Designing an antibody Fv against a DUF1311 domain-containing protein

Target, a bacterial DUF1311 domain-containing protein: MRFACLLMAGCLGTVALQVQAATGYSQEYIQCMNFSYGKTAKLQKCVKKELKAQNKRLKKNYKTYLELNAGYRNNIRDQHTVWQRKLSQQCKLTMNTQYAQIKQGQCALEMVKDQANLYQSRSYRAGV

Starting binder, its residues marked VH or VL and numbered sequentially along each chain: VH: QVQLVQSGAEVKKPGASVKVSCKASGYTFTDYIIHWVRQAPGQGLEWMGLIDPRKGKTKYHQNFKDRVTMTRDTSISTAYMELSRLRSDDTAVYYCARPMGKYMNAGPLPYWGQGTTVTVSS VL: DIVMSQSPSSLSASVGDRVTITCKSSQSVKLYKDAGDELAWYQQKPGKSPKLLILWASSLQSGVPDRFSGSGSGTDFTLTISSLQPEDFATYYCQQDLRLPTFGQGTKLEIK

Predicted structure:
């Protein structure tokens, strides 16, 4: 997406810029993708590194979410299990090419980043 | 086990005020927001506001902001809702409710008080 | 405010029937772009407080019979009772908790 550039380059409206700033991707990932110049080996490295970071963030946020919702651990674990199955089904490797591996990695990265954001948002929705 | 026990029924005249209490037990009172929701006879549920018991910070729905005051006493684990300048259409059951997770000002509301009936009649 | 609209407003059904209640929100109730439907369902019997049935659109609250299920995403949600029991006569409310909580107007379920 902005990844599809649509949200970055010349996007009208502050909402698109604020969404990009609040997406949860690291600045390092954004720079890595921007400066890969389309080279598949560099793109793959960018994605792998960010995915490792987002998986760490997911694990931390999941642990915090369970701790803050002690009476609902079973509901949270069940939803996490369903999400893991969805990840496996949606982000299948379709062929053994570097391009397909990058696409699979980007699919997983978006799902992991969004799930980490979800657990953080549900844990820390202080509004007062 | 989490329990919210509310004060008893009230009968008031128009123009008066009412203060409903909600005593919490079975959890650390200051860890969870308290919501207030009312229900007029034969009507649906109407959210009124919330209080964060740590700092006493409140957020009120615009329909009530000039007449409602939500407070708490952390020493007795009790939240209060006071509605002033009562009208006949304030006749309702008033509920306190606690969300699922700590420090959440939104989220599912699994725990409700038993309700307090307030009747406003001339 | 996010407006929650339920359909139907009332419903008559017999024991054993499959019952479907819908809820539409005036805007998406997803907490994050493609994840997290902040939608709950409650049951309320006369003279009682609301009881949480479903959280996060589809997750069943502990102690709720598995004949209850929730589905939908974004703006369109459904509560289903697969085989109606006598104790299921109640009013059902959907509620968004993405923003300041708002409730649907309710669906009253009566025995035929």
């Amino acid at each position: 997406m902005r990844f599809a550039c649509l949200l970055m380059a010349g996007c009208l409206g502050t909402v698109a810029l604020q969404v990009q700033a609040a997406t949860g991707y690291s600045q390092e990932y954004i720079q890595c993708m921007n400066f890969s110049y389309g080279k598949t080996a560099k793109l793959q490295k960018c994605v792998k590194k960010e995915l490792k970071a987002q998986n760490k963030r997911l694990k931390k946020n999941y642990k915090t979410y369970l701790e803050l919702n002690a009476g609902y651990r079973n509901n949270i674990r069940d939803q996490h299990t369903v999400w893991q199955r969805k990840l496996s089904q949606q982000c299948k490797l379709t062929m053994n090419t570097q391009y397909a591996q990058i696409k699979q990695g980007q699919c997983a990265l978006e799902m992991v980043k969004d799930q980490a954001n979800l657990y953080q948002s549900r844990s820390y929705r202080a509004g007062v | 086990q989490v329990q919210l026990v509310q004060s008893g029924a009230e009968v008031k005249k128009p123009g008066a005020s009412v203060k409903v209490s909600c005593k919490a037990s079975g959890y650390t009172f200051t860890d969870y927001i308290i919501h207030w929701v009312r229900q007029a006879p034969g009507q649906g549920l109407e959210w009124m506001g919330l209080i964060d018991p740590r700092k006493g910070k409140t957020k009120y729905h615009q329909n009530f902001k000039d007449r409602v005051t939500m407070t708490r006493d952390t020493s007795i684990s009790t939240a209060y809702m006071e509605l002033s300048r009562l009208r006949s259409d304030d006749t309702a059951v008033y509920y306190c409710a606690r969300p699922m997770g700590k420090y959440m000002n939104a989220g599912p509301l699994p725990y409700w008080g038993q309700g307090t009936t307030v009747t406003v009649s001339s | 405010d996010i407006v929650m609209s339920q359909s139907p407003s009332s419903l008559s059904a017999s024991v054993g029937d499959r019952v479907t209640i819908t809820c539409k929100s005036s805007q998406s109730v997803k907490l994050y772009k493609d994840a997290g439907d902040e939608l709950a369902w409650y049951q309320q019997k006369p003279g009682k407080s609301p009881k949480l049935l479903i959280l996060w659109a589809s997750s069943l609250q502990s102690g709720v019979p598995d004949r209850f299920s929730g589905s939908g995403s974004g703006t369109d949600f459904t509560l289903t009772i697969s085989s109606l029991q006598p104790e299921d006569f109640a009013t059902y409310y959907c509620q968004q908790d993405l923003r300041l909580p708002t409730f649907g107007q309710g669906t009253k379920l009566e025995i035929k």

Every structure and binding outcome here is a computed prediction, and none has been checked by experiment.

Problem: VH A106 rests against target R125, and VL S59 hydrogen-bonds to target N75. True or false: VH A106G with VL S59T would impair recognition of the target?

Solution: True, predicted recognition is greatly impaired, and the starting design remains the current lead. The binder can no longer be placed reliably. A floppier CDR-H3 or crowding near target N75 could be responsible, but the pair leaves this unresolved.

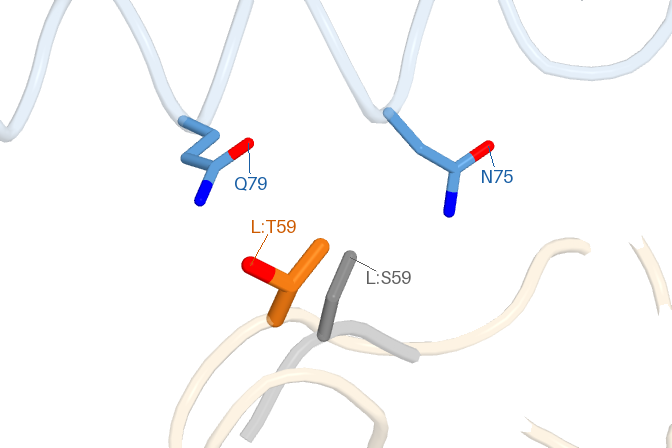
VL S59T near target N75 and Q79, with the old side chain gray, the new one orange and target residues blue. Throughout, dashed lines are the polar contacts of just the one model drawn; a bond that most other predictions lack is treated as absent in the text.

Problem: VL E38, in CDR-L1, forms salt bridges with target R122 and R125. Does binding survive VL E38A intact?

Solution: No, predicted binding weakens sharply. No convincing complex emerges, probably because alanine leaves the two arginines without their acidic partner.

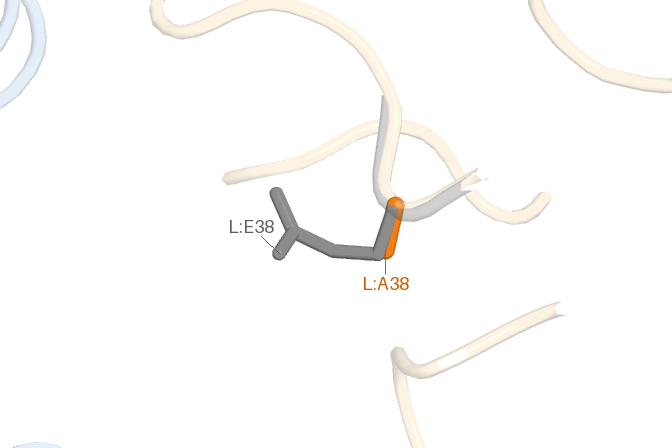
VL E38A, with the old binder overlaid on the new pose.

Problem: Return to VL S59, whose hydrogen bond links CDR-L2 to target N75. Say what VL S59Q does to the interaction.

Solution: It is predicted to loosen it greatly, leaving the binder's position uncertain. Glutamine can also hydrogen-bond, but it may be too long for the space serine occupies.

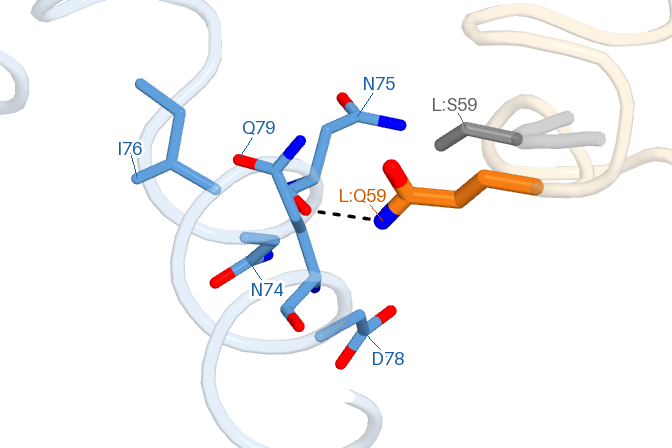
VL S59Q among target N74, N75, I76, D78 and Q79.

Problem: VL Y32 lies against target D114 and N117, while VL R99 in CDR-L3 makes no lasting contact. Do VL Y32R and VL R99G together weaken binding?

Solution: Yes, predicted binding falls. The new arginine touches target N117 and L118, and the glycine makes no steady contact. CDR-H3 trades contacts with target L68 and N69 for hydrogen bonds to target G127, suggesting a shifted fit that either mutation could cause.

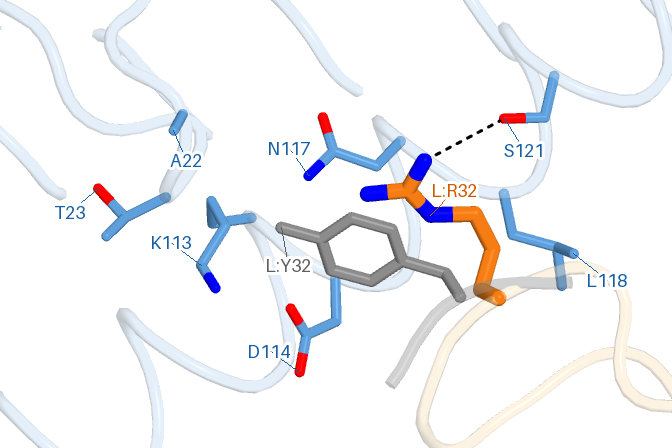
VL Y32R with nearby target residues, including D114, N117, L118 and S121.

Problem: VH K59 hydrogen-bonds to the backbone of target G127, and VL W56 nestles among target Y65, N75, I76, Q79 and R122. Is VH K59N with VL W56V worth making?

Solution: Probably not; a large drop in binding is predicted, with no dependable placement of the binder. Valine is unlikely to fill tryptophan's space, though the lysine mutation may contribute too.

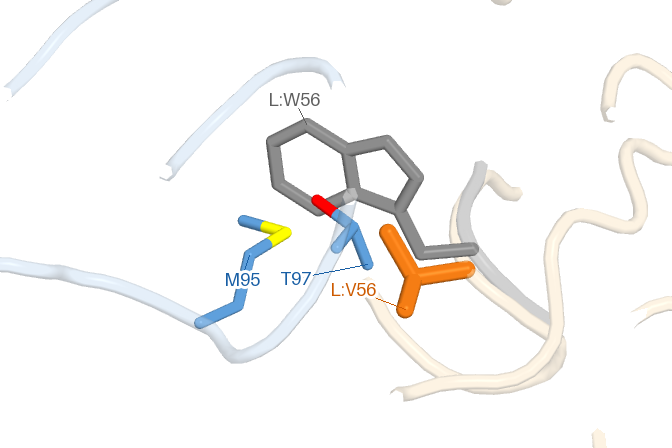
VL W56V near target M95 and T97, with the old binder overlaid on the new pose.

Problem: VH A106 offers target R125 only a small side chain. With VH A106L, would the complex be more or less stable?

Solution: More stable, by prediction, and this design becomes the current lead. Leucine still touches target R125, while VH G101 loses its backbone hydrogen bond to target N69. The larger side chain may bury more surface or steady CDR-H3, but the contacts alone do not explain the gain.

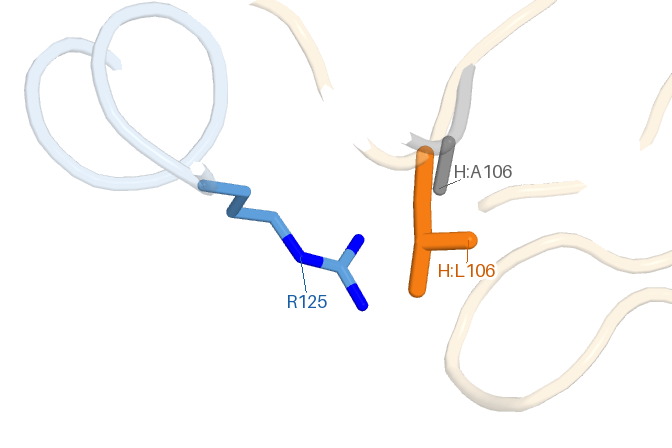
VH A106L beside target R125.

Problem: VH M100, in CDR-H3, leans on target N69 and Y72. True or false: VH M100E would impair recognition?

Solution: False; predicted recognition stays steady, and the mutation is not kept. Glutamate touches target G71 and Y72 and hydrogen-bonds to that glycine's backbone. Target Y72 also gains packing from VL W56 while losing it from VH P110 and VL Q61, so the changes may cancel.

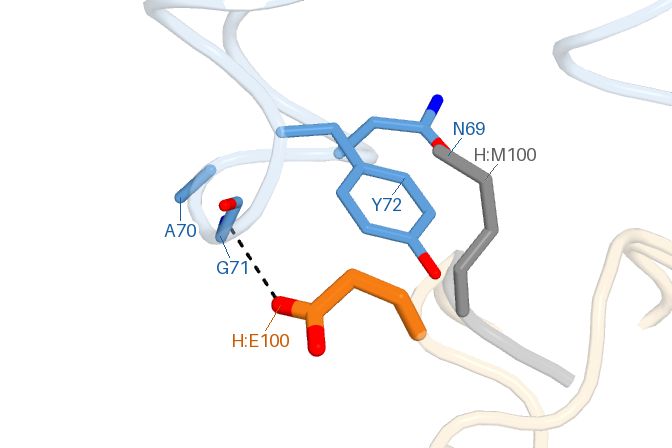
VH M100E beside target N69, A70, G71 and Y72.

Problem: VH G101 only grazes target L68 and N69. Does binding come through VH G101T intact?

Solution: No, it is expected to weaken. Threonine merely brushes target N69 and R122. It adds little contact, and its branched side chain may restrict a loop shape that glycine allows.

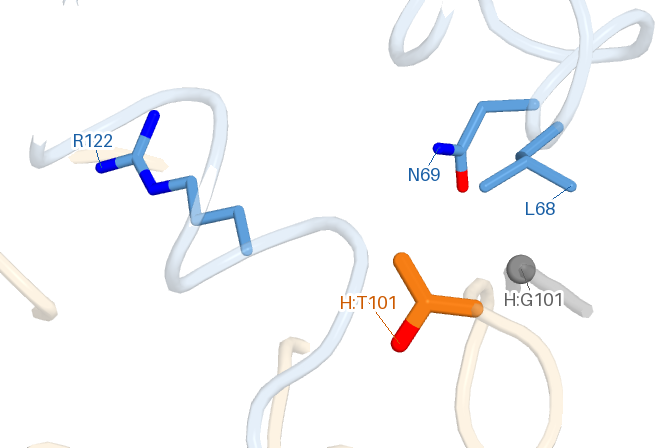
VH G101T near target L68, N69 and R122.

Problem: VH Y103 sits against target L68, and VL S58 just reaches target Q79. Say what VH Y103D with VL S58Q does to the interaction.

Solution: The modelled interaction becomes much looser. Neither new residue holds a contact, VH N105 and VH L106 let go of target R125, and VL L55 leaves target Y72. Aspartate is a poor partner for leucine, which may be part of the cause, but neither mutation is tested alone.

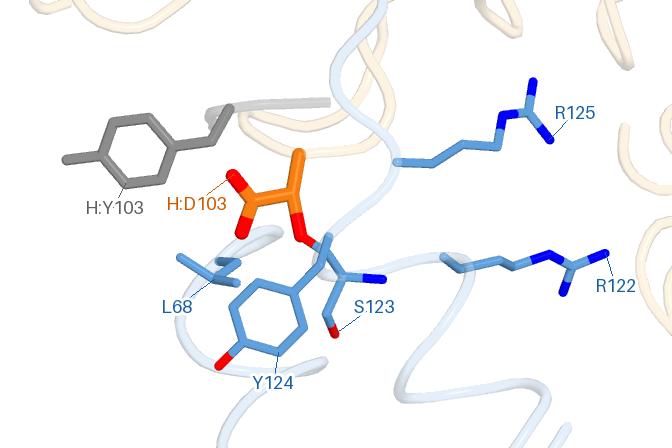
VH Y103D with target L68, R122, S123, Y124 and R125.

Problem: In the current lead, VH N105 hydrogen-bonds to the backbone of target R125 and touches target V128. Does VH N105P weaken binding?

Solution: No, predicted binding looks unaffected, and the current lead stands. Proline lies against both residues, which may compensate for the lost bond. VL D34 also ceases to crowd the like charges of target E110 and D114, without a net gain.

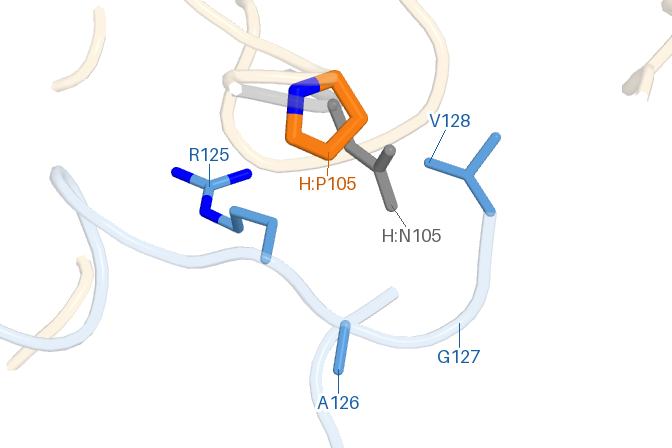
VH N105P alongside target R125, A126, G127 and V128.

Problem: VH G101 skims target L68 and N69, and VL R99 has no steady partner on the target. Is VH G101Q with VL R99T worthwhile?

Solution: Probably not; binding is predicted to fall steeply. Glutamine packs against target L68 and N69, and hydrogen-bonds to target N69 and the backbone of target R122 and S123. However, VH N105 loses its bond to target R125, and VL L55 leaves target Y72. New local contacts may come at the cost of the wider fit, although a role for VL R99T cannot be excluded.

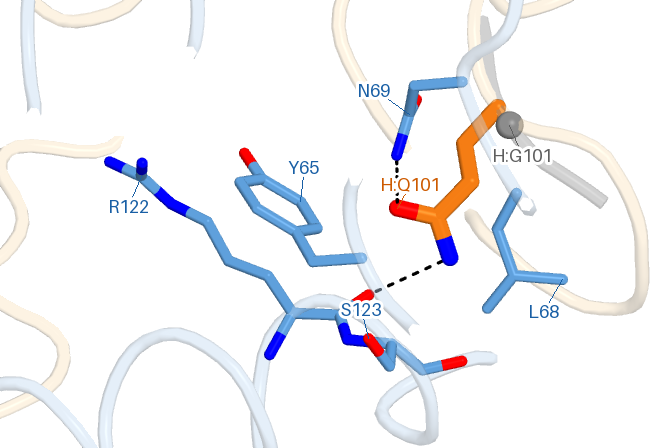
VH G101Q among target Y65, L68, N69, R122 and S123.

Problem: From CDR-L2, VL W56 spans target Y65, N75, I76, Q79 and R122. Would VL W56D make the complex more or less stable?

Solution: Far less stable, according to the prediction, which yields no trustworthy arrangement. This helical patch seems to need a broad ring, which a small acid cannot replace even with an arginine nearby.

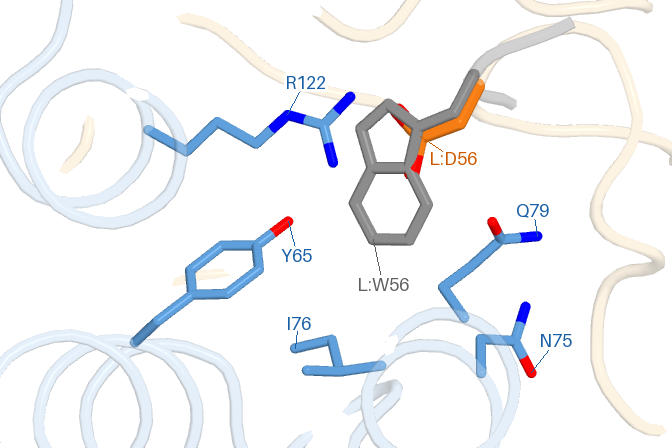
VL W56D with target Y65, N75, I76, Q79 and R122.

Problem: In the current lead, VL E38 forms a salt bridge with target R122. True or false: VL E38V would impair recognition?

Solution: True, predicted recognition suffers badly, and the binding position becomes unclear. Valine and alanine both fare poorly here, which points to a need for glutamate's charge and reach.

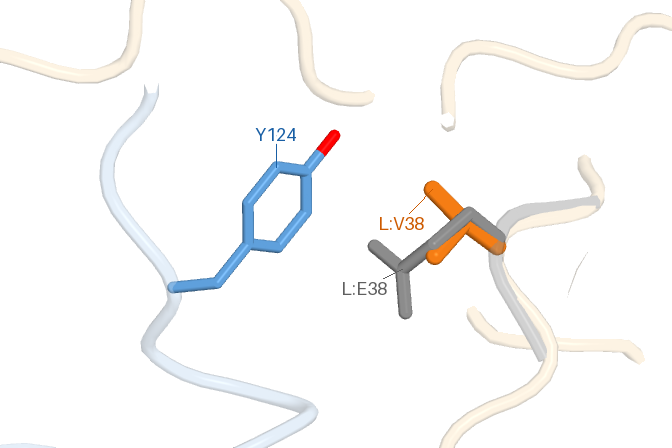
VL E38V near target Y124, with the old binder overlaid on the new pose.

Problem: VL L55 is a framework residue that presses against target Y72. Does binding survive VL L55N intact?

Solution: No, computed binding weakens severely, and the binder cannot be positioned with confidence. Asparagine is close to leucine in size but polar, so the tyrosine ring probably needs a hydrophobic neighbor here.

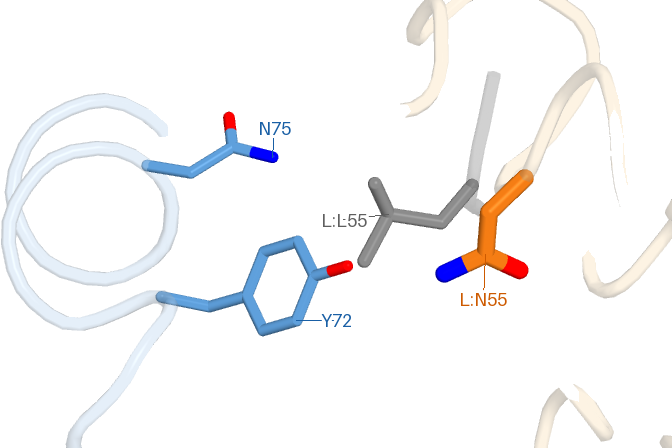
VL L55N beside target Y72 and N75.

Problem: VH L106 lies against target R125. Say what VH L106Y does to the interaction.

Solution: Nothing notable; the interaction is predicted to hold, and leucine stays. Tyrosine makes no persistent target contact, so the benefit of a larger residue here may not depend on touching the arginine.

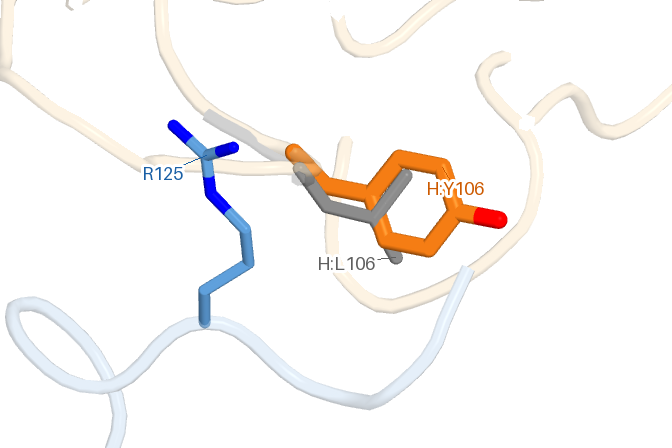
VH L106Y with target R125.

Problem: VH T58, in CDR-H2, has no steady target contact, while VH N105 bonds to the backbone of target R125 and touches target V128. Do VH T58Y and VH N105T together weaken binding?

Solution: No, they are predicted to strengthen it, and both join the current lead. Threonine keeps the contact with target V128 but loses the hydrogen bond, and tyrosine finds no lasting partner. The contacts do not explain the gain, and neither mutation can be credited alone.

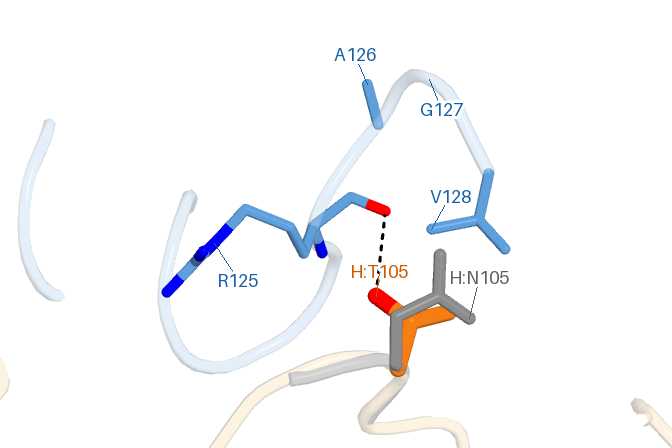
VH N105T alongside target R125, A126, G127 and V128.

Problem: VL D34, in CDR-L1, sits close to target E110, which is also negatively charged. Is VL D34N worth making?

Solution: Probably, yes. A gain in binding is predicted, and this design becomes the current lead. Asparagine hydrogen-bonds to target E110 and D114, adds a backbone bond to the latter, and packs against target M111 and D114. VL A35 now reaches target Q115. Replacing the acid with a neutral hydrogen-bond donor likely lets the loop settle onto this acidic helix.

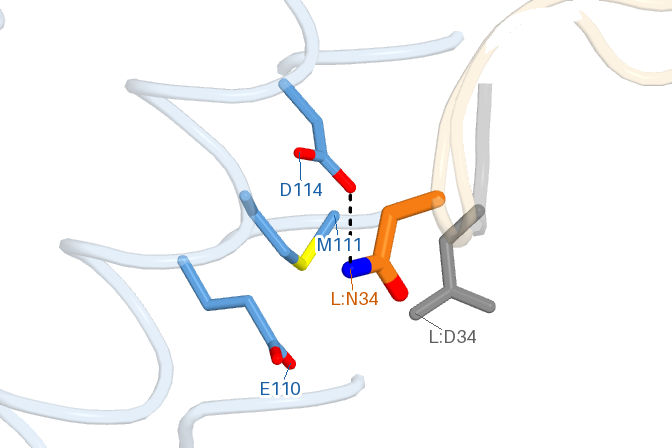
VL D34N with target E110, M111 and D114.

The best design overall carries VH T58Y, VH N105T, VH A106L and VL D34N, and is predicted to bind far better than the start: VH: QVQLVQSGAEVKKPGASVKVSCKASGYTFTDYIIHWVRQAPGQGLEWMGLIDPRKGKYKYHQNFKDRVTMTRDTSISTAYMELSRLRSDDTAVYYCARPMGKYMTLGPLPYWGQGTTVTVSS VL: DIVMSQSPSSLSASVGDRVTITCKSSQSVKLYKNAGDELAWYQQKPGKSPKLLILWASSLQSGVPDRFSGSGSGTDFTLTISSLQPEDFATYYCQQDLRLPTFGQGTKLEIK

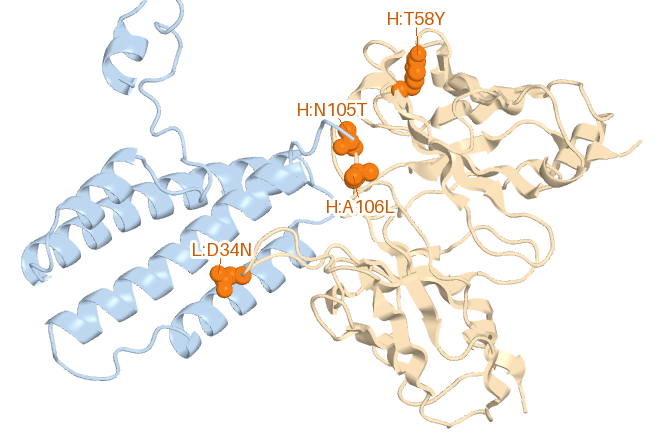
The whole final complex, with the target pale blue, the binder pale orange and side chains that differ from the start as orange spheres.

The predictions favor a binder that keeps four VL anchors: acidic E38 for target R122 and R125, aromatic W56 for the patch around target Y65 and I76, hydrophobic L55 for target Y72, and small, polar S59 for target N75. They also favor a neutral amide at VL 34, facing target E110 and D114.

In CDR-H3, they favor glycine at VH 101, a large residue such as leucine or tyrosine at VH 106 and, on evidence from a paired mutation, tyrosine at VH 103. VH 100 tolerates glutamate and VH 105 tolerates proline, while threonine at VH 105 is favored together with tyrosine at VH 58. The predictions argue against removing the charge at VL 38, shrinking VL 56, making VL 55 polar, enlarging VL 59 or VH 101, and keeping an acid at VL 34.